# Changes to a minibinder against a BclB domain-containing protein

The target is a BclB domain-containing protein from Bacillales.

Target sequence: MNLAFSVPRNGAITSLAAFFSTTVGILLDPTVTATIQAQVWRSTSTSNFFTPIPGAVVTLAPALSGLVPIGTISSGTSTVNIPVTAGERLILVFSVSSPAGLASVVTGVASAGIGIS

Starting binder sequence: DDEGELNFIIEDFEDEEGKKRRRLNLSYLKDDEEGENKAFLLWLNAGPDKSDKELKEEALKIIERAIEKAKGEDELFLKRLKEKLEEEKKEQ

A model of the two together, with the target as the first chain:
Amino acid sequence: MNLAFSVPRNGAITSLAAFFSTTVGILLDPTVTATIQAQVWRSTSTSNFFTPIPGAVVTLAPALSGLVPIGTISSGTSTVNIPVTAGERLILVFSVSSPAGLASVVTGVASAGIGIS
Amino acid sequence: DDEGELNFIIEDFEDEEGKKRRRLNLSYLKDDEEGENKAFLLWLNAGPDKSDKELKEEALKIIERAIEKAKGEDELFLKRLKEKLEEEKKEQ
């Protein structure tokens, strides 16, 4: 249900970039770390079924902990080499995770890019 | 009429002991007039017995609490997220 990008010719995903900046002050438990990631998912069939591409992940840094002021930035880039074929569809999914937490919520502004060669 | 993109994924996993686990990963992005994408990201871990409907209801409760604390444009953004997620619930 995100914007899908169609692969126009055989090639490979070679780079990922992502950026996130908070728009709301966040107070996390001092022992909790919230990490933002962006991952590419693909449809490997003629259906609308998408699966995550292992390794097509960029982990944004720094992770968020404690008192997080408005405008705190996490960003990152990743170099990968993941074959794709013409006609495949790709979506980029942002997420937040906390290994120790039951729930994590982050609000902000986001952008990302996928390099295909 | 929809300016935002709602994506949520409910994942079934087996841990190393072979037990099923469930989680919801939700993102809502909406383009604003200043050329920035507003985003709401939610990670929700749940026990193996939570149904899809129960996970969506828990997410709605979290969003509703966020709306109560929000002001101005953030409130409108979150209300739009709630509306879109409620549309998914009605289709069940």

All structures and binding effects described here are computed predictions, and none has been measured.

## Candidate 1: asparagine 37 to proline

Proline replaces Asn37 in the binder's third strand, where the asparagine hydrogen-bonds to target Ala110, including a bond between their backbones. The change is predicted to be deleterious, and no reliable bound arrangement emerges. Proline has no backbone NH to donate and fits strands poorly, so it probably disrupts the pairing.

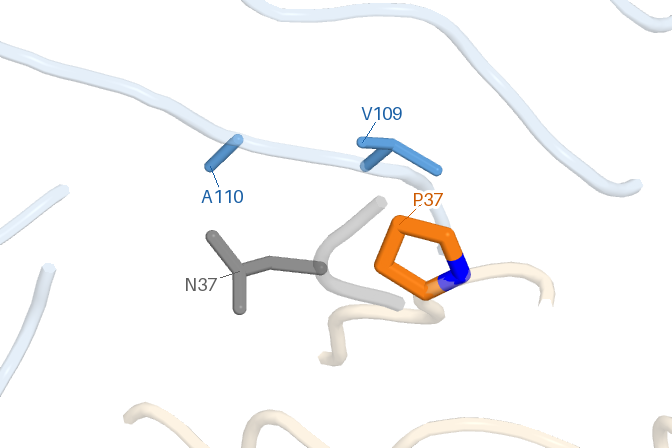
Asparagine 37 to proline near target Val109 and Ala110, with the old side chain gray, the new one orange and target residues blue. Here and below, any dashes link polar atoms that lie close in one sampled model; a bond that most other predictions lack is treated as absent in the text.

## Candidate 2: leucine 6 to methionine, alanine 39 to serine, leucine 41 to glutamate

In the parent, Leu6 grazes target Met1. Binder Ala39 and Leu41 pair with the target backbone at Gly108 and Val106. Both touch target Phe20, and Leu41 also reaches Phe94 and Val96.

The three changes together are predicted to destabilize the complex, leaving its geometry uncertain. Burying glutamate among hydrophobic residues is a plausible cause, though the effects cannot be separated.

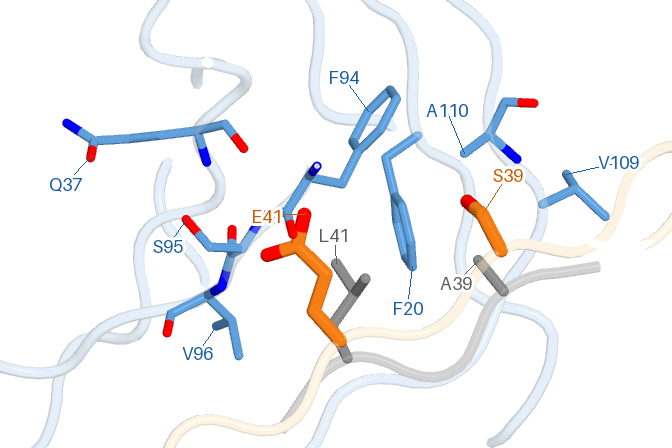
Leucine 41 to glutamate and alanine 39 to serine, overlaid on the parent's pose near target Phe20, Phe94 and Val96.

## Candidate 3: glutamate 36 to methionine, alanine 39 to phenylalanine, glutamate 88 to aspartate

Binder Glu36 rests against target Val109, Ala39 meets target Phe20, and Glu88, in the second helix, has no lasting target contact. A large predicted loss follows, with no dependable placement of the binder. Phenylalanine may be too bulky for the alanine's space, but the other changes could contribute.

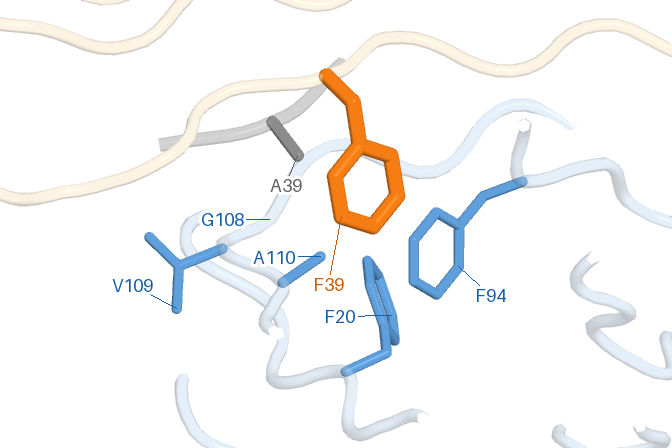
Alanine 39 to phenylalanine near target Phe20, Phe94 and Gly108.

## Candidate 4: leucine 41 to lysine

This time binder Leu41, seated against target Phe20, Phe94 and Val96, changes alone. Lysine is predicted to diminish binding sharply, and the complex cannot be modelled with confidence. Together with the earlier glutamate, this suggests that the hydrophobic patch resists charge of either sign.

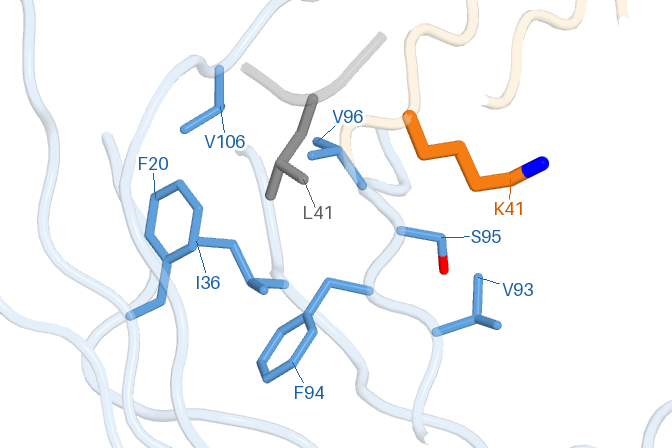
Leucine 41 to lysine amid target Phe20, Ile36, Phe94 and Val96.

## Candidate 5: tryptophan 43 to phenylalanine

Binder Trp43 lies against target Val96 and Ser97 and pairs with the backbone of Ser104. Phenylalanine here is predicted to be beneficial, and this candidate becomes the parent.

Phe43 keeps those interactions and adds target Ser98, while binder Leu44 gains contact with target Ala103. The smaller ring may let this end of the strand settle closer.

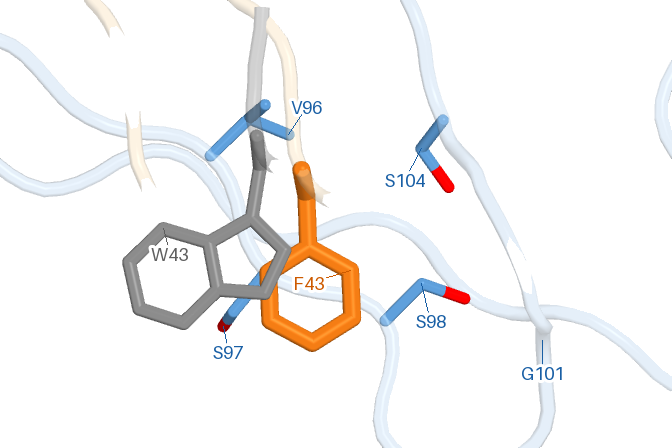
Tryptophan 43 to phenylalanine beside target Val96, Ser97, Ser98 and Ser104.

## Candidate 6: leucine 44 to methionine

Methionine takes the place of binder Leu44, which sits against target Ala103. The result is a predicted loss. Met44 only brushes Ala103, and binder Asn45 loses its packing against target Leu102. Branched leucine probably fills this spot better than a flexible, linear chain.

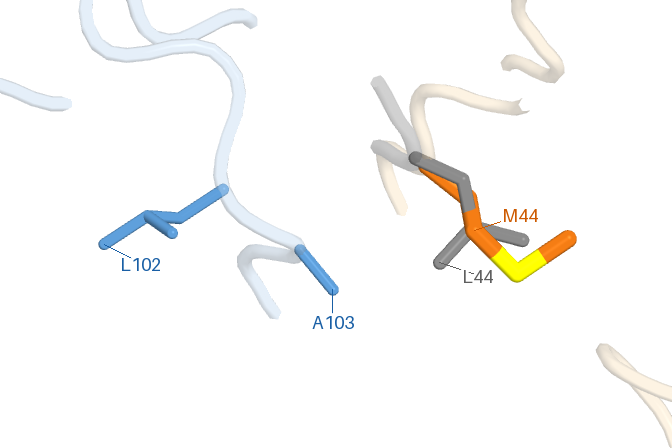
Leucine 44 to methionine near target Leu102 and Ala103.

## Candidate 7: aspartate 1 to asparagine, asparagine 25 to threonine, leucine 44 to glutamine

The parent's Asp1 has no persistent target contact, its second-strand Asn25 lightly touches target Ser95 and Val96, and its Leu44 meets target Ala103. This combination is predicted to be strongly deleterious.

Thr25 keeps only a faint contact with Ser95, and Gln44 skims target Leu102 and Ala103, although binder Glu5 picks up target Asn2. Losing leucine's fit may matter again, but its share is not isolated.

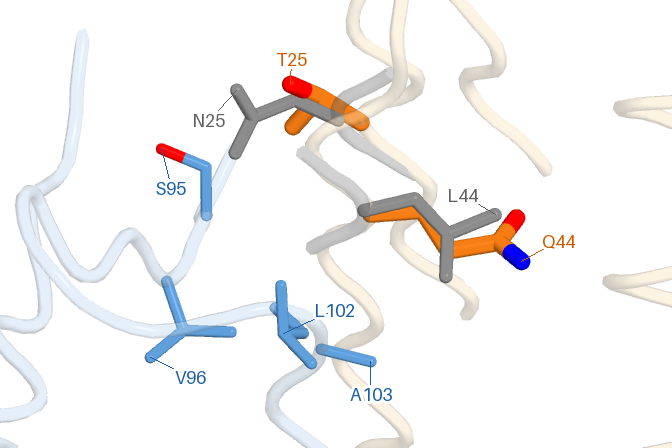
Leucine 44 to glutamine and asparagine 25 to threonine near target Ser95, Val96, Leu102 and Ala103.

## Candidate 8: glutamate 5 to isoleucine

In the binder's first strand, Glu5 makes only glancing contact with target Ile91. Isoleucine is predicted to be neutral, so the parent stays. Ile5 does nestle against target Leu3 and Ile91, and the contacts do not explain why this brings no gain.

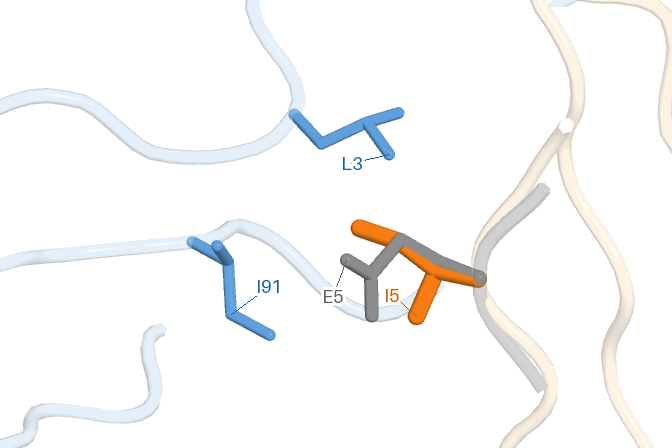
Glutamate 5 to isoleucine beside target Leu3 and Ile91.

## Candidate 9: aspartate 31 to isoleucine, asparagine 37 to leucine, leucine 44 to proline

Binder Asp31 touches target Met1, Asn37 pairs with the backbone of target Ala110, and Leu44 contacts target Ala103. Replacing all three is predicted to destabilize the complex severely, and no convincing binding mode remains. Proline within the pairing strand is a likely culprit, though the trio allows no verdict on any single change.

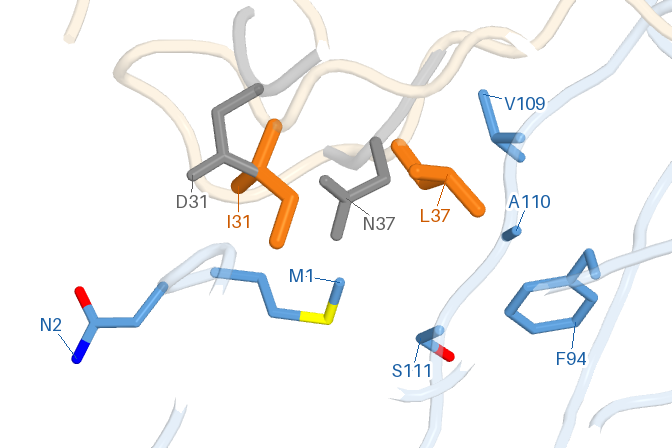
Asparagine 37 to leucine and aspartate 31 to isoleucine, overlaid on the parent's pose near target Met1, Asn2, Phe94 and Ala110.

## Candidate 10: isoleucine 9 to threonine

Binder Ile9, in the first strand, leans on target Trp41. Predicted binding is essentially unchanged with threonine, and the parent is retained. Thr9 still meets Trp41, perhaps because it shares isoleucine's branching near the backbone.

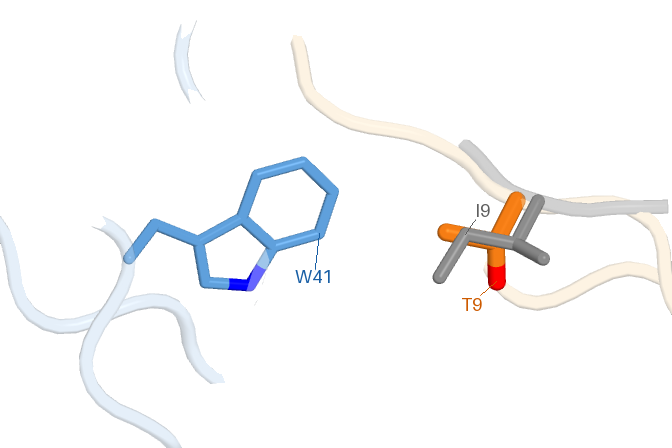
Isoleucine 9 to threonine next to target Trp41.

## Candidate 11: leucine 29 to methionine

Leu29, in the binder's second strand, contacts target Phe94. Methionine is predicted to boost binding and is carried forward. Met29 keeps the Phe94 contact, and binder Asn25 gains a hydrogen bond to the backbone of target Val96. The more flexible side chain may allow the second strand to align better with the target.

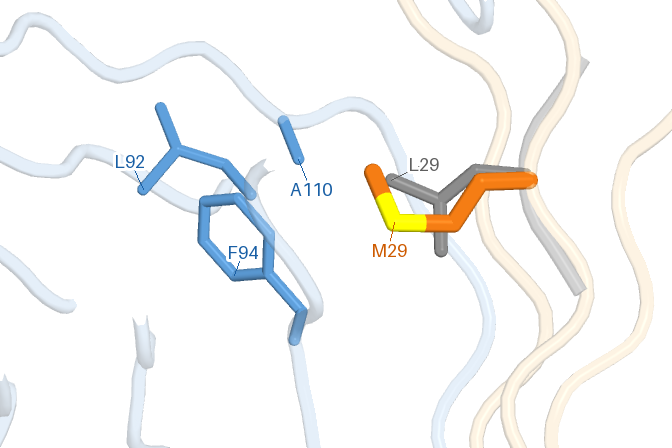
Leucine 29 to methionine near target Leu92, Phe94 and Ala110.

## Candidate 12: phenylalanine 40 to glutamate

Binder Phe40 rests on target Val105, on the opposite face of the strand from Leu41. Glutamate yields a predicted gain, making this the new parent.

Glu40 lies against target Thr107 and hydrogen-bonds to it. Binder Phe43 adds contacts with target Gly101, Leu102 and Ala103, while binder Asn45 gives up a hydrogen bond to the backbone of target Pro99 and its packing against Leu102. Charge probably suits position 40, unlike 41, because a polar partner is within reach.

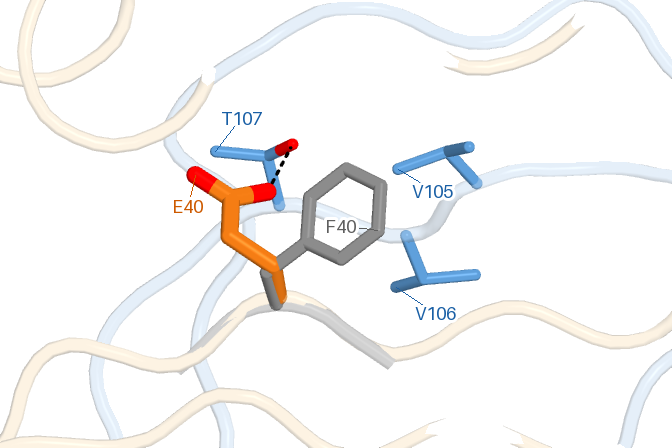
Phenylalanine 40 to glutamate alongside target Val105, Val106 and Thr107.

## Candidate 13: glutamate 5 to phenylalanine, asparagine 37 to leucine, lysine 38 to arginine

In the current parent, Glu5 touches target Met1, Asn37 pairs with the backbone of target Ala110, and Lys38 grazes target Gly108. The set is predicted to stabilize the complex, and all three changes pass into the parent.

Phe5 meets target Trp41, Ile91 and Val93. Leu37 preserves the backbone bond while packing against target Leu3, Phe94 and Ala110, and Arg38 lies along target Val109. Binder Asn7 also gains target Trp41, and binder Met29 gains Val93. Broader hydrophobic coverage likely helps, though the credit cannot be divided. Leu37 also appeared in candidate 9, which points to the other changes as the cause of that loss.

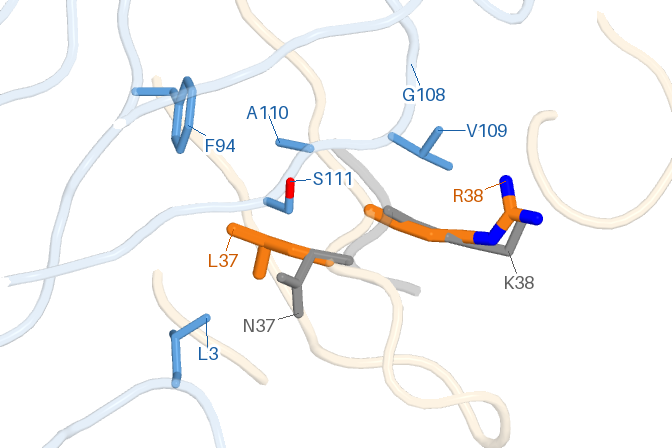
Asparagine 37 to leucine and lysine 38 to arginine near target Leu3, Phe94, Val109 and Ala110.

## Candidate 14: glutamate 3 to aspartate

Binder Glu3 sits in a loop without a stable target contact. Shortening it to aspartate is predicted to be neutral and is not adopted. Asp3 likewise stays clear of the target and keeps the same charge.

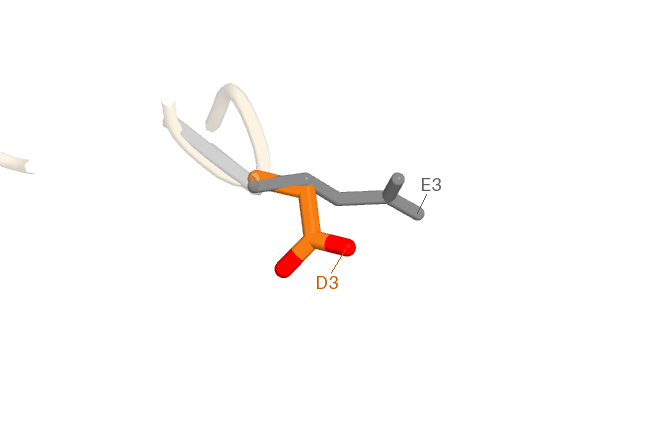
Glutamate 3 to aspartate, with no target residue near enough to show.

## Candidate 15: leucine 41 to tyrosine

Binder Leu41 is now surrounded by target Phe20, Ile36, Phe94, Ser95 and Val96. Tyrosine brings a large predicted loss, and the binder has no well-defined position. The ring may be too big and its hydroxyl costly to bury. Glutamate, lysine and tyrosine all depart from leucine's compact, nonpolar shape.

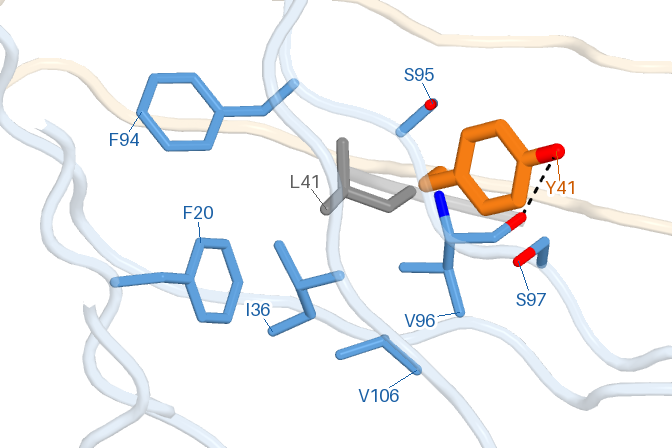
Leucine 41 to tyrosine among target Phe20, Ile36, Phe94 and Val96.

## Candidate 16: phenylalanine 5 to tyrosine

Tyrosine adds a hydroxyl to binder Phe5, which contacts target Trp41, Ile91 and Val93. The predicted effect is negligible, so the parent keeps phenylalanine.

Tyr5 retains only Ile91, binder Ile9 takes up contact with Trp41, and binder Arg38 loses target Val109. As the earlier isoleucine also suggests, position 5 seems tolerant of different side chains.

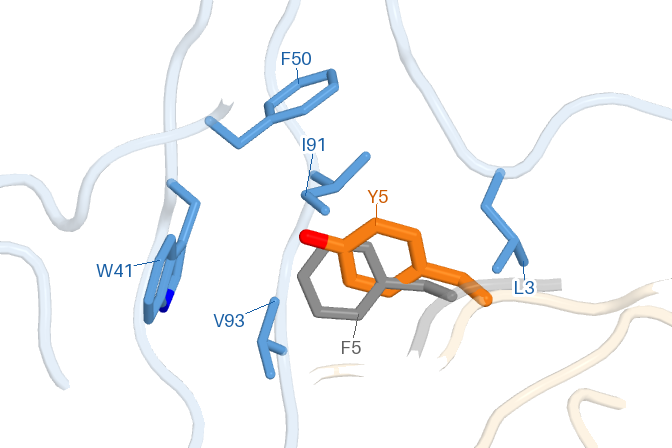
Phenylalanine 5 to tyrosine near target Trp41, Ile91 and Val93.

## Candidate 17: leucine 37 to histidine

Binder Leu37 fits against target Leu3, Phe94 and Ala110. Histidine is predicted to diminish binding. His37 keeps the backbone bond to Ala110 but none of leucine's packing.

Farther away, binder Phe43 loses target Gly101, Leu102 and Ala103, while binder Phe5, Glu40 and Asn45 gain target Phe50, Val105 and Leu102, respectively. Position 37 appears to do best with both backbone pairing and a nonpolar side chain.

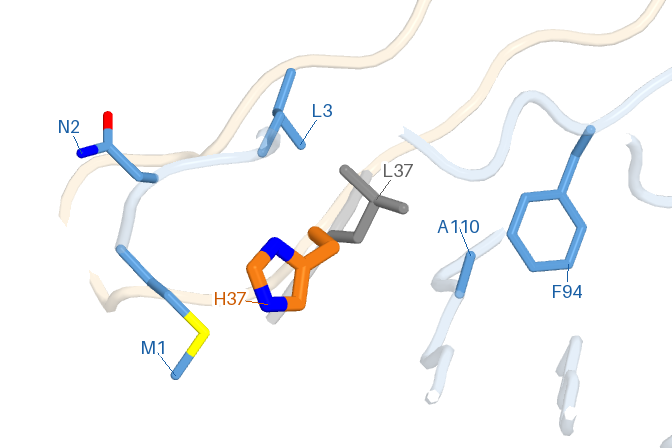
Leucine 37 to histidine beside target Leu3, Phe94 and Ala110.

## Candidate 18: glutamate 16 to aspartate, serine 27 to leucine, phenylalanine 43 to alanine

Binder Glu16 touches target Pro99, and Ser27 hydrogen-bonds to the backbone of target Phe94. Binder Phe43 contacts target Val96, Ser98 and the stretch from Gly101 to Ser104. Together the changes are predicted to be highly deleterious.

Asp16 loses steady contact, and Leu27 trades the hydrogen bond for packing against target Val93 and Phe94. Ala43 packs only against Val96, and its backbone partner shifts from Ser104 to Leu102. Binder Leu37 loses Phe94, and binder Asn45 loses its bond to Gly101 while meeting target Ala100. Removing the ring and the serine hydroxyl could both contribute.

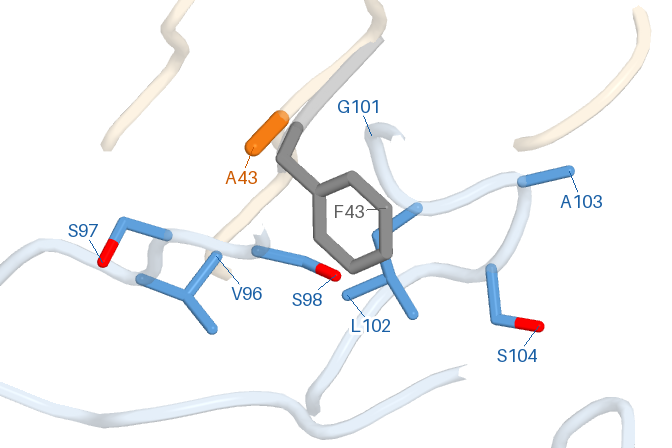
Phenylalanine 43 to alanine near target Val96, Ser98, Leu102 and Ser104.

## The final design

Candidate 13 is the best overall, with a large predicted gain over the start and a confidently modelled interface. It carries glutamate 5 to phenylalanine, leucine 29 to methionine, asparagine 37 to leucine, lysine 38 to arginine, phenylalanine 40 to glutamate and tryptophan 43 to phenylalanine.

Final binder sequence: DDEGFLNFIIEDFEDEEGKKRRRLNLSYMKDDEEGELRAELLFLNAGPDKSDKELKEEALKIIERAIEKAKGEDELFLKRLKEKLEEEKKEQ

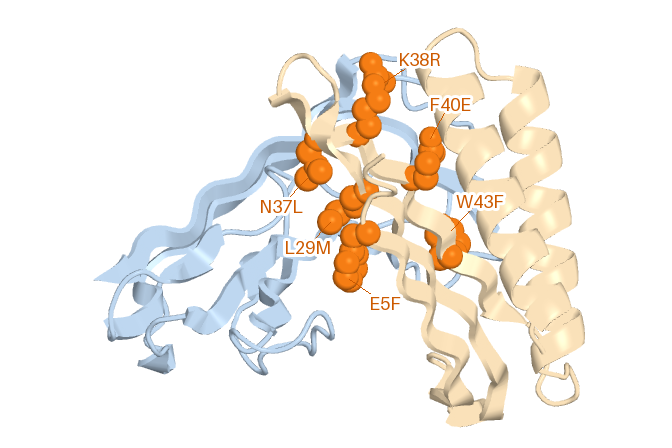
The final complex, with the target pale blue, the binder pale orange and side chains that differ from the start as orange spheres.

## What the predictions favor

The predictions favor a binder strand that pairs, through positions 37, 39, 41, 43 and 45, with the target backbone at Ala110, Gly108, Val106, Ser104 and Leu102. One face of this strand should be largely nonpolar, with leucine at 37 and 41 against the patch around target Phe94 and phenylalanine at 43 beside target Val96. Alanine is the safest choice at 39, although alternatives were tried only in combinations. On the other face, glutamate at 40 suits target Thr107, and leucine is preferred at 44.

The binder's second strand adds methionine at 29 against target Phe94, with Asn25 and Ser27 hydrogen-bonding to the target backbone. Positions 3, 5 and 9 appear more forgiving.

The predictions argue against proline in the pairing strand, charge or a bulky polar ring at 41, histidine at 37 and methionine at 44. More tentatively, they also disfavor stripping the aromatic ring from 43.